# Editing an antibody against a YlxR family protein

The target is a YlxR family protein from a Clostridiaceae bacterium.

Target sequence: MCVACKTRKDKSELLRVVLMPDGRTEIDPSGKMPGRGAYVCKDDKCIAQALKANQLQRGLKTQVDADTMDRLKSIEITEEQR

Starting antibody Fv, with VH and VL each numbered sequentially: VH: EVQLEQSGAELMKPGASVKISCKATGYTSRRQYFEWIKQRPGHSLEWIGEIVTNVGLIYYNEKVKGKVTFTADASSNTAYMQLSSLTSEDSAVYYCARYALSAEYWGQGTTLTVSS VL: DIELTQSPATLSVTPGDSVSLSCRASQSVGSNLHWYQQKSHESPRLLIKYATKLLSGIPSRFSGSGSGTDFTLSINSVETEDFGVYFCQQSSGTTDTFGGGTKLDIK

The predicted pose of the binder on its target:
Amino acid sequence: MCVACKTRKDKSELLRVVLMPDGRTEIDPSGKMPGRGAYVCKDDKCIAQALKANQLQRGLKTQVDADTMDRLKSIEITEEQR
Amino acid sequence: EVQLEQSGAELMKPGASVKISCKATGYTSRRQYFEWIKQRPGHSLEWIGEIVTNVGLIYYNEKVKGKVTFTADASSNTAYMQLSSLTSEDSAVYYCARYALSAEYWGQGTTLTVSS
Amino acid sequence: DIELTQSPATLSVTPGDSVSLSCRASQSVGSNLHWYQQKSHESPRLLIKYATKLLSGIPSRFSGSGSGTDFTLSINSVETEDFGVYFCQQSSGTTDTFGGGTKLDIK
């Protein structure tokens, strides 16, 4: 389920952000990294909304690392990359 | 390198409207985040709101609803803030800013003076 | 809105002193707290993001600590270029807020 629009989607349509066992957060393109995950649509509007409302932090129950937040702000999503 | 260039100082009468621009240069991402901040003389900074271009997301501080309208032109990387029904309480320096990548950028500020 | 209370309002020091500036939030903001410096007639400048992350190009004598509701900006061995006003800002919700500022003056 996307933390922004609250819509259930196939995992291929979702971007996973993971809280790893060592306490770091990462963008997880494989979906296989160990840890708690939060999901947002591979969509510019959902990503921007999730960043503004700290919806990933709520889903992960922790703060997202500054570097991970910066990468999410700059990430480019196209129709072909969904 | 990103730079934010704001429109020049404005001297306005009460009741008028004004539109302040903020042009970003040196940026290539299609999602652009523009923050607007007000600072009255001798006061702290006040967040007015945010516009995220390309996707049309707008967030206003509740205190400025009805006063402020954000627009943008994504093709020119320019954000606009319009203030309506001006009063002396609108006299301030207005900044645009953005949080991007590993650095933060601020415009030079636009001074608005509202006097009869 | 989340209120940010900065203290002291003014802090007078001699260059070489070490100082700590306080910012307290009315409710938890996690680590979504940022520190700015503003000198007279200039735009604000970000020093520290997410409570503790020092921006590139900011002198290492600046540091930030805290989480939740209590935050500190520390300046180890103040230099003359550090005088100005310091603001904290939170970005925990959809409405950002700034603290009232702490003015750092030369004694």
């Amino acid at each position: 389920m996307c933390v922004a629009c609250k819509t259930r989607k196939d995992k291929s349509e979702l971007l996973r952000v993971v809280l790893m066992p060592d306490g770091r957060t990462e963008i997880d393109p494989s979906g296989k990294m160990p840890g708690r995950g939060a999901y947002v649509c591979k969509d510019d509007k959902c990503i921007a909304q999730a960043l503004k409302a700290n919806q990933l932090q709520r889903g992960l129950k922790t703060q997202v690392d500054a570097d991970t937040m910066d990468r999410l702000k700059s990430i480019e999503i196209t129709e072909e990359q969904r | 390198e990103v730079q934010l260039e704001q429109s020049g100082a404005e001297l306005m009468k009460p009741g008028a409207s004004v539109k302040i621009s903020c042009k970003a240069t040196g940026y290539t991402s299609r999602r652009q985040y523009f923050e607007w901040i007000k600072q009255r003389p001798g006061h702290s900074l006040e967040w007015i709101g945010e516009i995220v271009t390309n996707v049309g997301l707008i967030y206003y501080n509740e205190k400025v609803k009805g006063k402020v309208t954000f627009t943008a032109d994504a093709s020119s990387n320019t954000a606009y803030m319009q203030l309506s029904s001006l009063t002396s309480e609108d006299s301030a320096v207005y900044y645009c800013a953005r949080y991007a990548l590993s650095a933060e950028y601020w415009g030079q500020g636009t001074t608005l003076t509202v006097s009869s | 809105d989340i209120e940010l209370t900065q203290s002291p309002a003014t802090l007078s020091v001699t260059p070489g002193d070490s100082v700590s500036l306080s910012c307290r939030a009315s409710q938890s903001v996690g680590s979504n707290l940022h520190w700015y410096q503003q000198k007279s007639h200039e735009s604000p400048r970000l020093l520290i993001k997410y409570a503790t992350k020092l921006l590139s190009g900011i002198p290492s004598r600046f540091s930030g600590s805290g989480s939740g509701t209590d935050f500190t900006l520390s300046i180890n061995s103040v230099e003359t270029e550090d005088f100005g006003v310091y603001f904290c800002q939170q970005s925990s919700g959809t409405t950002d807020t700034f603290g009232g500022g702490t003015k750092l003056d030369i004694k």

Every structure and outcome here is a computed prediction, and none rests on a binding measurement.

## 1. VH Arg30Tyr

A note on VH Arg30Tyr: it is predicted to weaken affinity sharply. In the starting design, this CDR-H1 arginine forms salt bridges with the target's Asp44 and Glu76 and a hydrogen bond to the backbone of Ile77. With tyrosine, the complex has no reliable modelled arrangement, so there are no new contacts to read. A neutral ring probably cannot replace a positive charge between acidic side chains. Arg30 stays.

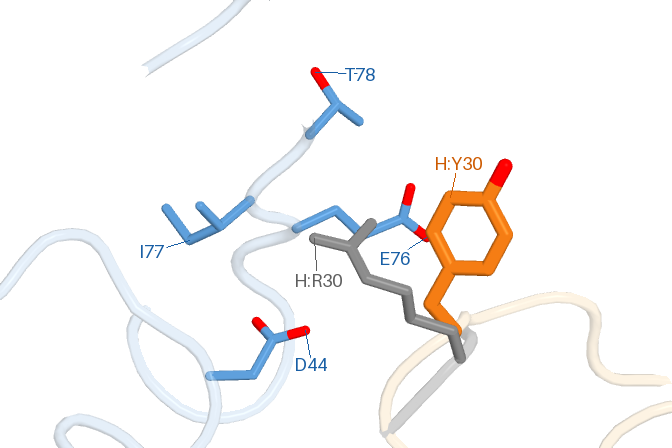
VH Arg30Tyr beside the target's Asp44, Glu76 and Ile77, with the old side chain in gray, the new one in orange and target residues in blue. Throughout, dashed lines are the polar contacts of just the one model drawn; some don't hold up in repeat predictions, and the text doesn't count them.

## 2. VL Ser92Trp

In a word, the prediction for VL Ser92Trp is "better" than the starting design. The CDR-L3 serine offers only a backbone hydrogen bond to the target's Asn54. Tryptophan keeps that, adds a backbone hydrogen bond to Arg58, and lies against Asn54, Gln57 and Arg58. Nearby, VL Asn32 gains a hydrogen bond to the target's Gln57.

Elsewhere, VH Arg31 loses its bond to the target's Leu72 backbone, and VH Tyr33 comes away from Lys73. The added surface seems to outweigh these losses, as a broad ring can rest against even polar side chains. Trp92 is carried forward.

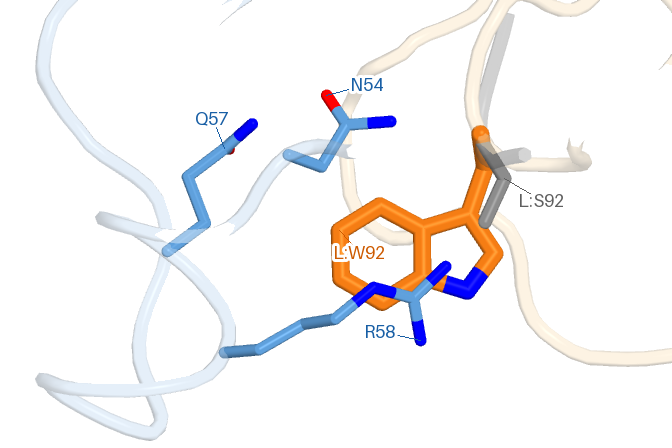
VL Ser92Trp with the target's Asn54, Gln57 and Arg58.

## 3. VH Tyr59Gln

With VH Tyr59Gln included, the binder is expected to fall far behind the best design so far. The CDR-H2 tyrosine rests against Lys52, on one of the target's helices. Glutamine still touches that lysine, but VL Asp96 loses its salt bridge to it. One reading is that a stiff ring holds the long lysine side chain in place for other partners, while flexible glutamine does not. The edit is dropped.

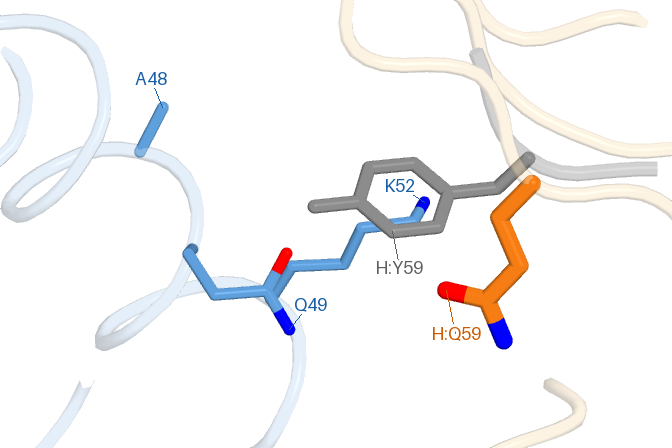
VH Tyr59Gln near the target's Ala48, Gln49 and Lys52.

## 4. VL Ser31Gln

VL Ser31Gln improves predicted affinity over the best design so far. Both serine and glutamine at this CDR-L1 position lie against Gln63, in a target loop, and both make a backbone hydrogen bond to it. The longer side chain might cover Gln63 more fully, but the unchanged contacts do not explain the gain. Gln31 joins Trp92 in the design.

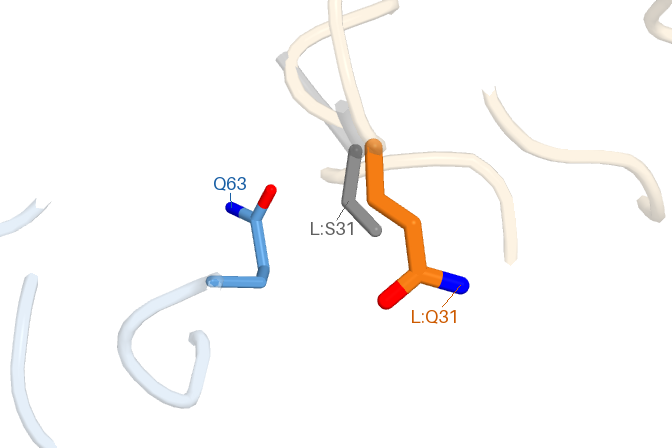
VL Ser31Gln next to the target's Gln63.

## 5. VL Thr94Val

The computed verdict on VL Thr94Val is "neutral". This CDR-L3 threonine makes a backbone hydrogen bond to the target's Lys52. Valine, which has much the same shape with a methyl in place of the hydroxyl, preserves the bond and adds packing against Lys52 and Ala53. The backbone seems to do the useful work here, and the extra nonpolar contact brings no clear benefit. Thr94 is retained.

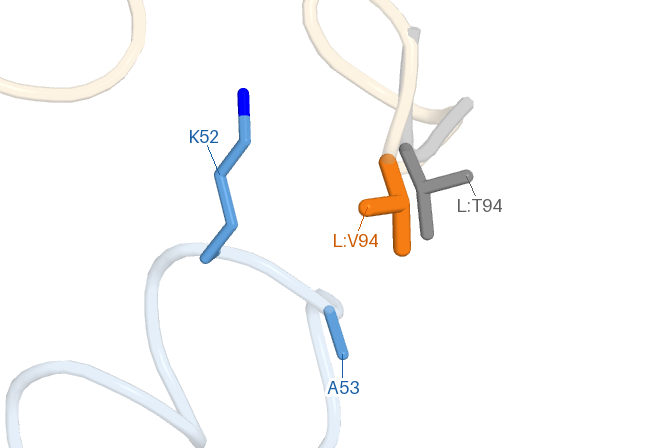
VL Thr94Val with the target's Lys52 and Ala53.

## 6. VL Asn32Ser

Carrying VL Asn32Ser, the binder is predicted to do much worse than the best design so far. The CDR-L1 asparagine hydrogen bonds to the target's Gln57 and Gln63, while serine only grazes those residues and Asn54. Serine is polar too, but it is shorter and lacks an amide that can both donate and accept, so it probably cannot link the glutamines. Asn32 stays.

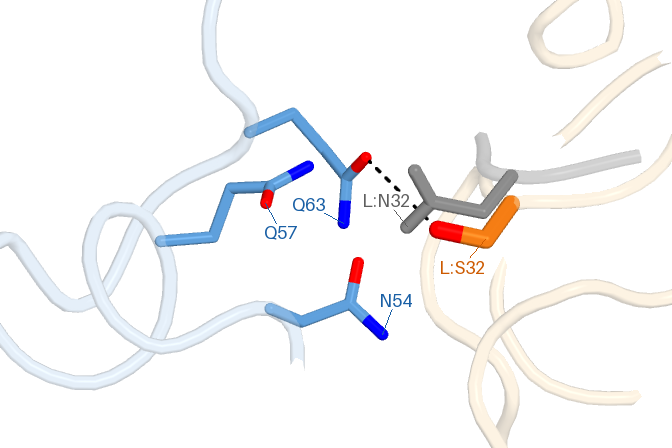
VL Asn32Ser among the target's Asn54, Gln57 and Gln63.

## 7. VH Tyr59Gln, with VL Gln31 present

VH Tyr59Gln, now made in the design that includes VL Gln31, again causes a large drop in predicted affinity. Like tyrosine, glutamine contacts the target's Lys52, and again the losses appear around it. This time VH Leu57 comes off the target's Lys45, and VL Thr94 loses its backbone hydrogen bond to Lys52. Different contacts give way than in variant 3, which suggests that the ring supports the fit along this helix as a whole. Tyr59 is kept.

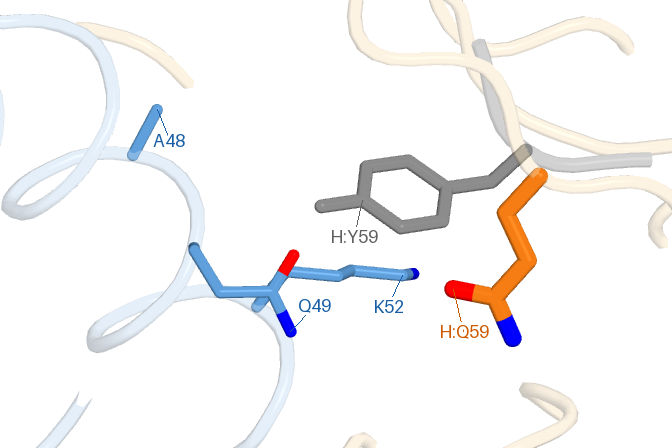
VH Tyr59Gln alongside the target's Ala48, Gln49 and Lys52.

## 8. VL Tyr50Thr

Summed up in a word, VL Tyr50Thr is "worse" in the predictions. The CDR-L2 tyrosine covers Ala66 and Met69 on another target helix and hydrogen bonds to Lys73. Threonine keeps only the Ala66 contact. It also has a hydroxyl, but apparently lacks the reach to meet the lysine or cover the nonpolar methionine. The design keeps Tyr50.

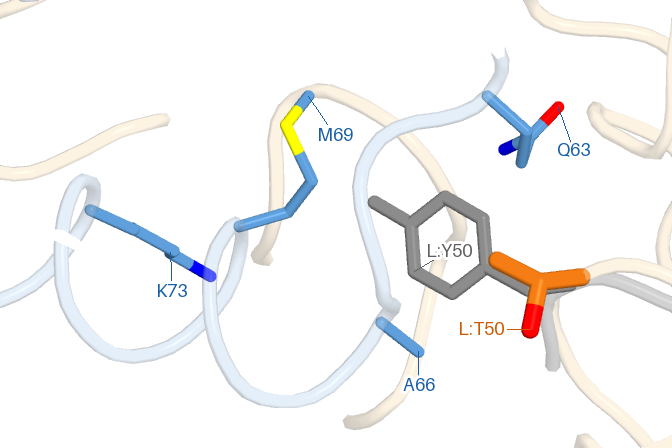
VL Tyr50Thr with the target's Ala66, Met69 and Lys73.

## 9. VH Asn54Arg

With VH Asn54Arg in place, the binder is expected to track the best design so far closely. Neither the original asparagine nor the arginine makes a lasting contact with the target from this CDR-H2 position. An added positive charge seems to do little when it has no steady partner. The edit is not kept.

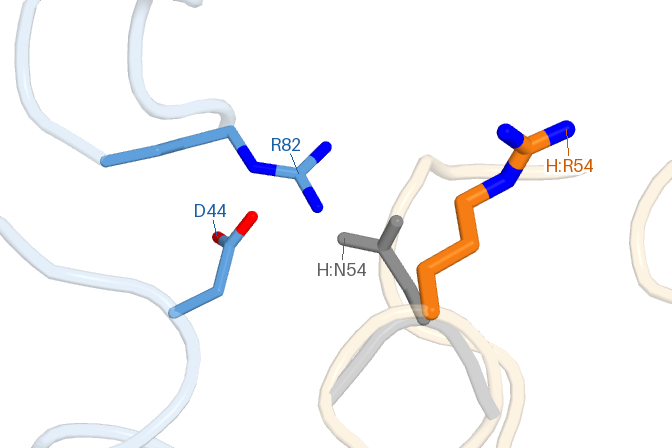
VH Asn54Arg with the target's Asp44 and Arg82.

## 10. VH Thr28Asn

VH Thr28Asn leaves predicted affinity about where it is. The CDR-H1 threonine only brushes the target's Glu76, and asparagine has no consistent contact at all. This position appears to sit at the rim of the interface, where exchanging small polar residues costs little. Thr28 remains.

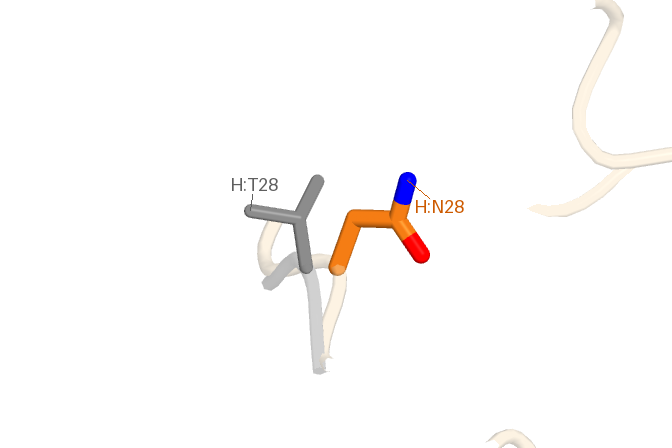
VH Thr28Asn, with no target residue close enough to be drawn.

## 11. VH Tyr59Phe

For VH Tyr59Phe, the one-word forecast is "neutral". Phenylalanine preserves the tyrosine's packing against the target's Lys52 and also touches Gln49. Set beside the glutamine variants, this is informative: removing the hydroxyl is tolerated, while replacing the ring is costly. The aromatic ring is therefore the likely contributor. With no clear gain, Tyr59 stays.

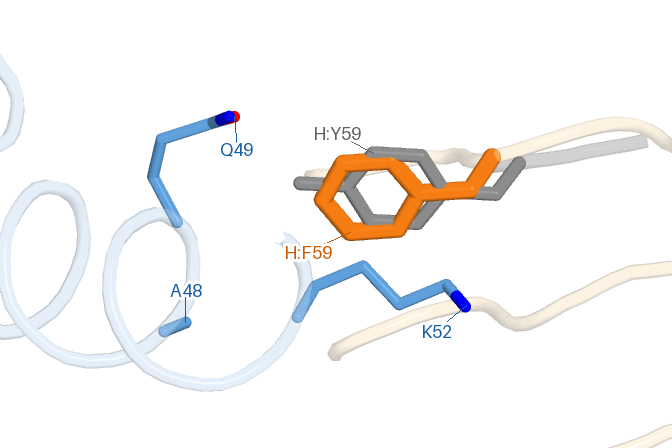
VH Tyr59Phe near the target's Ala48, Gln49 and Lys52.

## 12. VH Ser102His

A binder with VH Ser102His is predicted to stay level with the best design so far. The CDR-H3 serine has no stable contact with the target. Histidine forms a hydrogen bond to the target's Lys73, and VH Ala100 gains a backbone hydrogen bond to the same lysine. Polar groups give up bonds to water when they pair, which may be why the new contacts yield no net gain. Ser102 is retained.

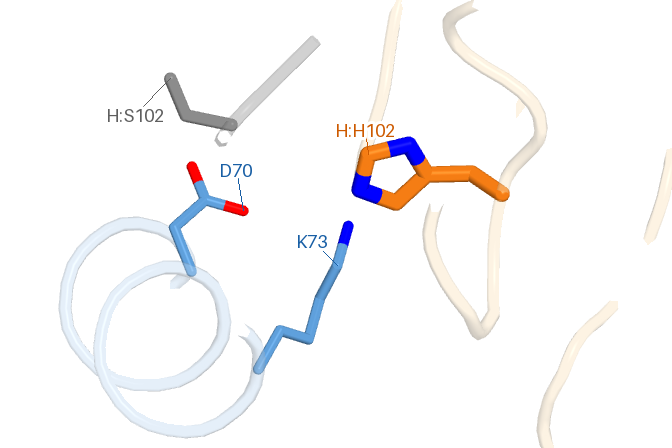
VH Ser102His with the target's Asp70 and Lys73, the old binder laid onto the new pose.

## 13. VL Gly30Leu

VL Gly30Leu raises predicted affinity above that of the best design so far. Glycine has no side chain and makes only glancing contact with the target's Gln63, whereas leucine settles against it from CDR-L1. In the other chain, VH Ser29 regains a hydrogen bond to the target's Glu76 that the starting design also has. Leucine plausibly helps by covering more of Gln63, and replacing glycine may also steady the loop. Leu30 is carried forward with Gln31 and Trp92.

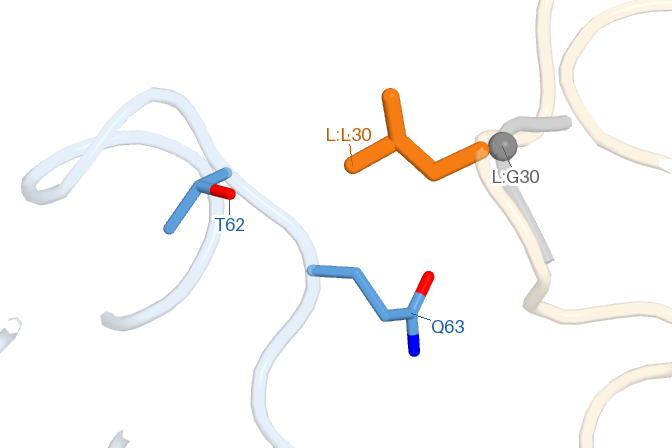
VL Gly30Leu beside the target's Thr62 and Gln63.

## 14. VH Tyr59Phe, with VL Leu30 present

"Neutral" again sums up the prediction for VH Tyr59Phe, this time in the design containing VL Leu30. Phenylalanine takes over the tyrosine's contact with the target's Lys52 and adds Gln49, while VH Tyr33 gains a hydrogen bond to the target's Lys73 backbone. The repeat supports the idea that either ring serves here. Tyr59 remains.

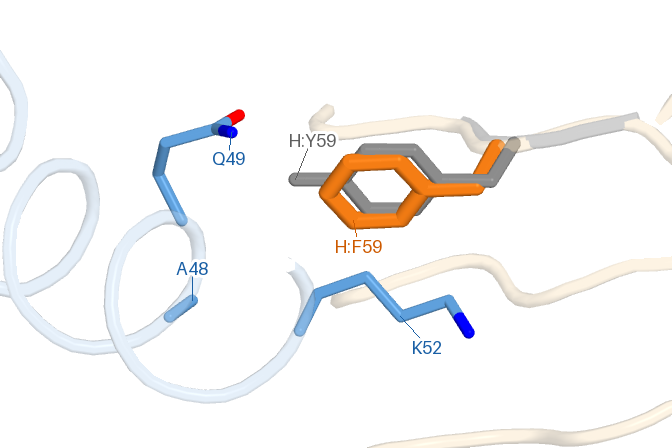
VH Tyr59Phe with the target's Ala48, Gln49 and Lys52.

## 15. VL Asn32Leu

As long as it carries VL Asn32Leu, the binder is expected to trail the best design so far. Leucine gives up the asparagine's hydrogen bonds to the target's Gln57 and Gln63 and barely meets those residues or Asn54. VL Trp92 also loses its packing against Gln57.

Leucine is close to asparagine in size but nonpolar, and serine is polar but short. Since both fare worse, the site seems to need reach and hydrogen bonding together. Asn32 is kept.

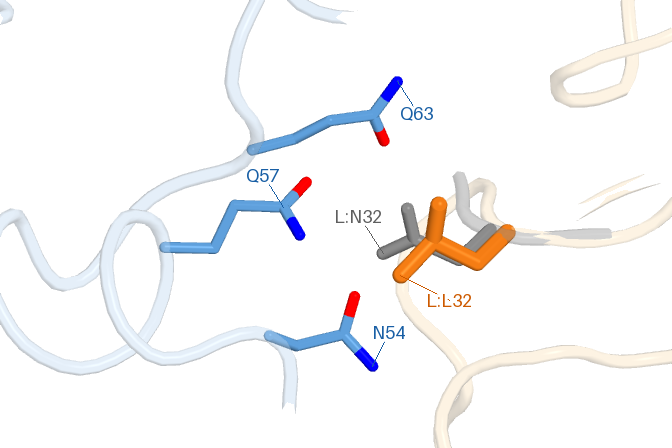
VL Asn32Leu among the target's Asn54, Gln57 and Gln63.

## 16. VH Glu50Asp

VH Glu50Asp makes little difference to predicted affinity. The CDR-H2 glutamate forms a salt bridge with the target's Lys52 in the starting design, but hardly touches it in the best design so far. The shorter aspartate restores that bridge, while VH Ser29 loses its hydrogen bond to the target's Glu76. The changes may cancel, or a lysine already paired with VL Asp96 may gain little from another acid. Glu50 stays.

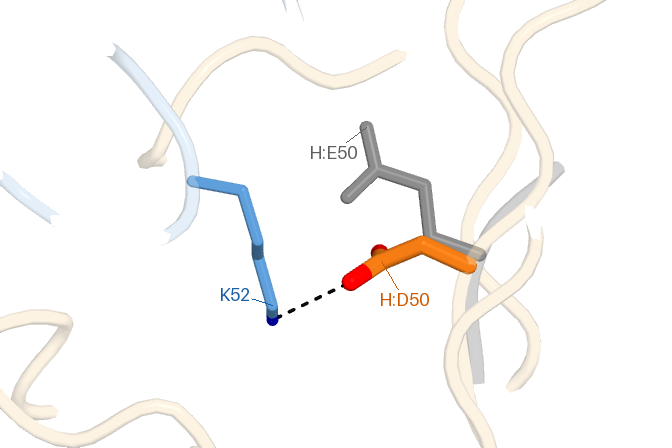
VH Glu50Asp with the target's Lys52.

## The final design

The best design overall is variant 13, which combines VL Ser92Trp, Ser31Gln and Gly30Leu with an unchanged VH. It is predicted to bind far better than the starting design, and its interface is modelled with confidence.

Final sequence: VH: EVQLEQSGAELMKPGASVKISCKATGYTSRRQYFEWIKQRPGHSLEWIGEIVTNVGLIYYNEKVKGKVTFTADASSNTAYMQLSSLTSEDSAVYYCARYALSAEYWGQGTTLTVSS VL: DIELTQSPATLSVTPGDSVSLSCRASQSVLQNLHWYQQKSHESPRLLIKYATKLLSGIPSRFSGSGSGTDFTLSINSVETEDFGVYFCQQSWGTTDTFGGGTKLDIK

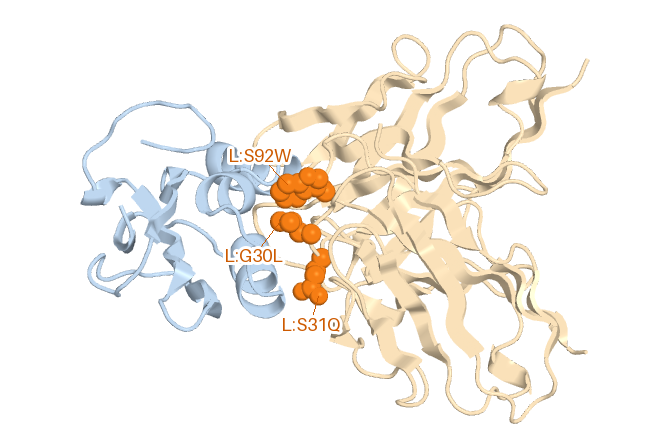
The whole final complex, with the target in pale blue, the binder in pale orange and the side chains that differ from the start as orange spheres.

## What this target wants from a binder

At the target's acidic Asp44, the predictions favor arginine. VH Arg30 and Arg31 both form salt bridges there and hydrogen bond to the target's backbone between Leu72 and Ile77, though only Arg30 is tested by an edit.

Along the helix bearing the target's Lys52, they favor an aromatic ring at VH 59, either tyrosine or phenylalanine. VH Trp47 and VL Asp96 supply further packing and a countercharge. On the helix bearing Met69, they favor the long reach of VL Tyr50, with the untested VL Lys49 and Lys53 meeting the target's Asp67 and Asp70.

The predicted gains all lie around the target's Asn54, Gln57, Arg58 and Gln63. Here the models favor larger side chains in place of glycine and serine, namely VL Leu30, Gln31 and Trp92, with the amide of VL Asn32 preserved among them.

The predictions argue against trading VH Arg30 for tyrosine, replacing the rings at VH 59 and VL 50 with smaller polar residues, or putting serine or leucine at VL 32. They show little reward for the edits at VH 28 and 54, which scarcely meet the target, or for adding further contacts to its already engaged Lys52 and Lys73.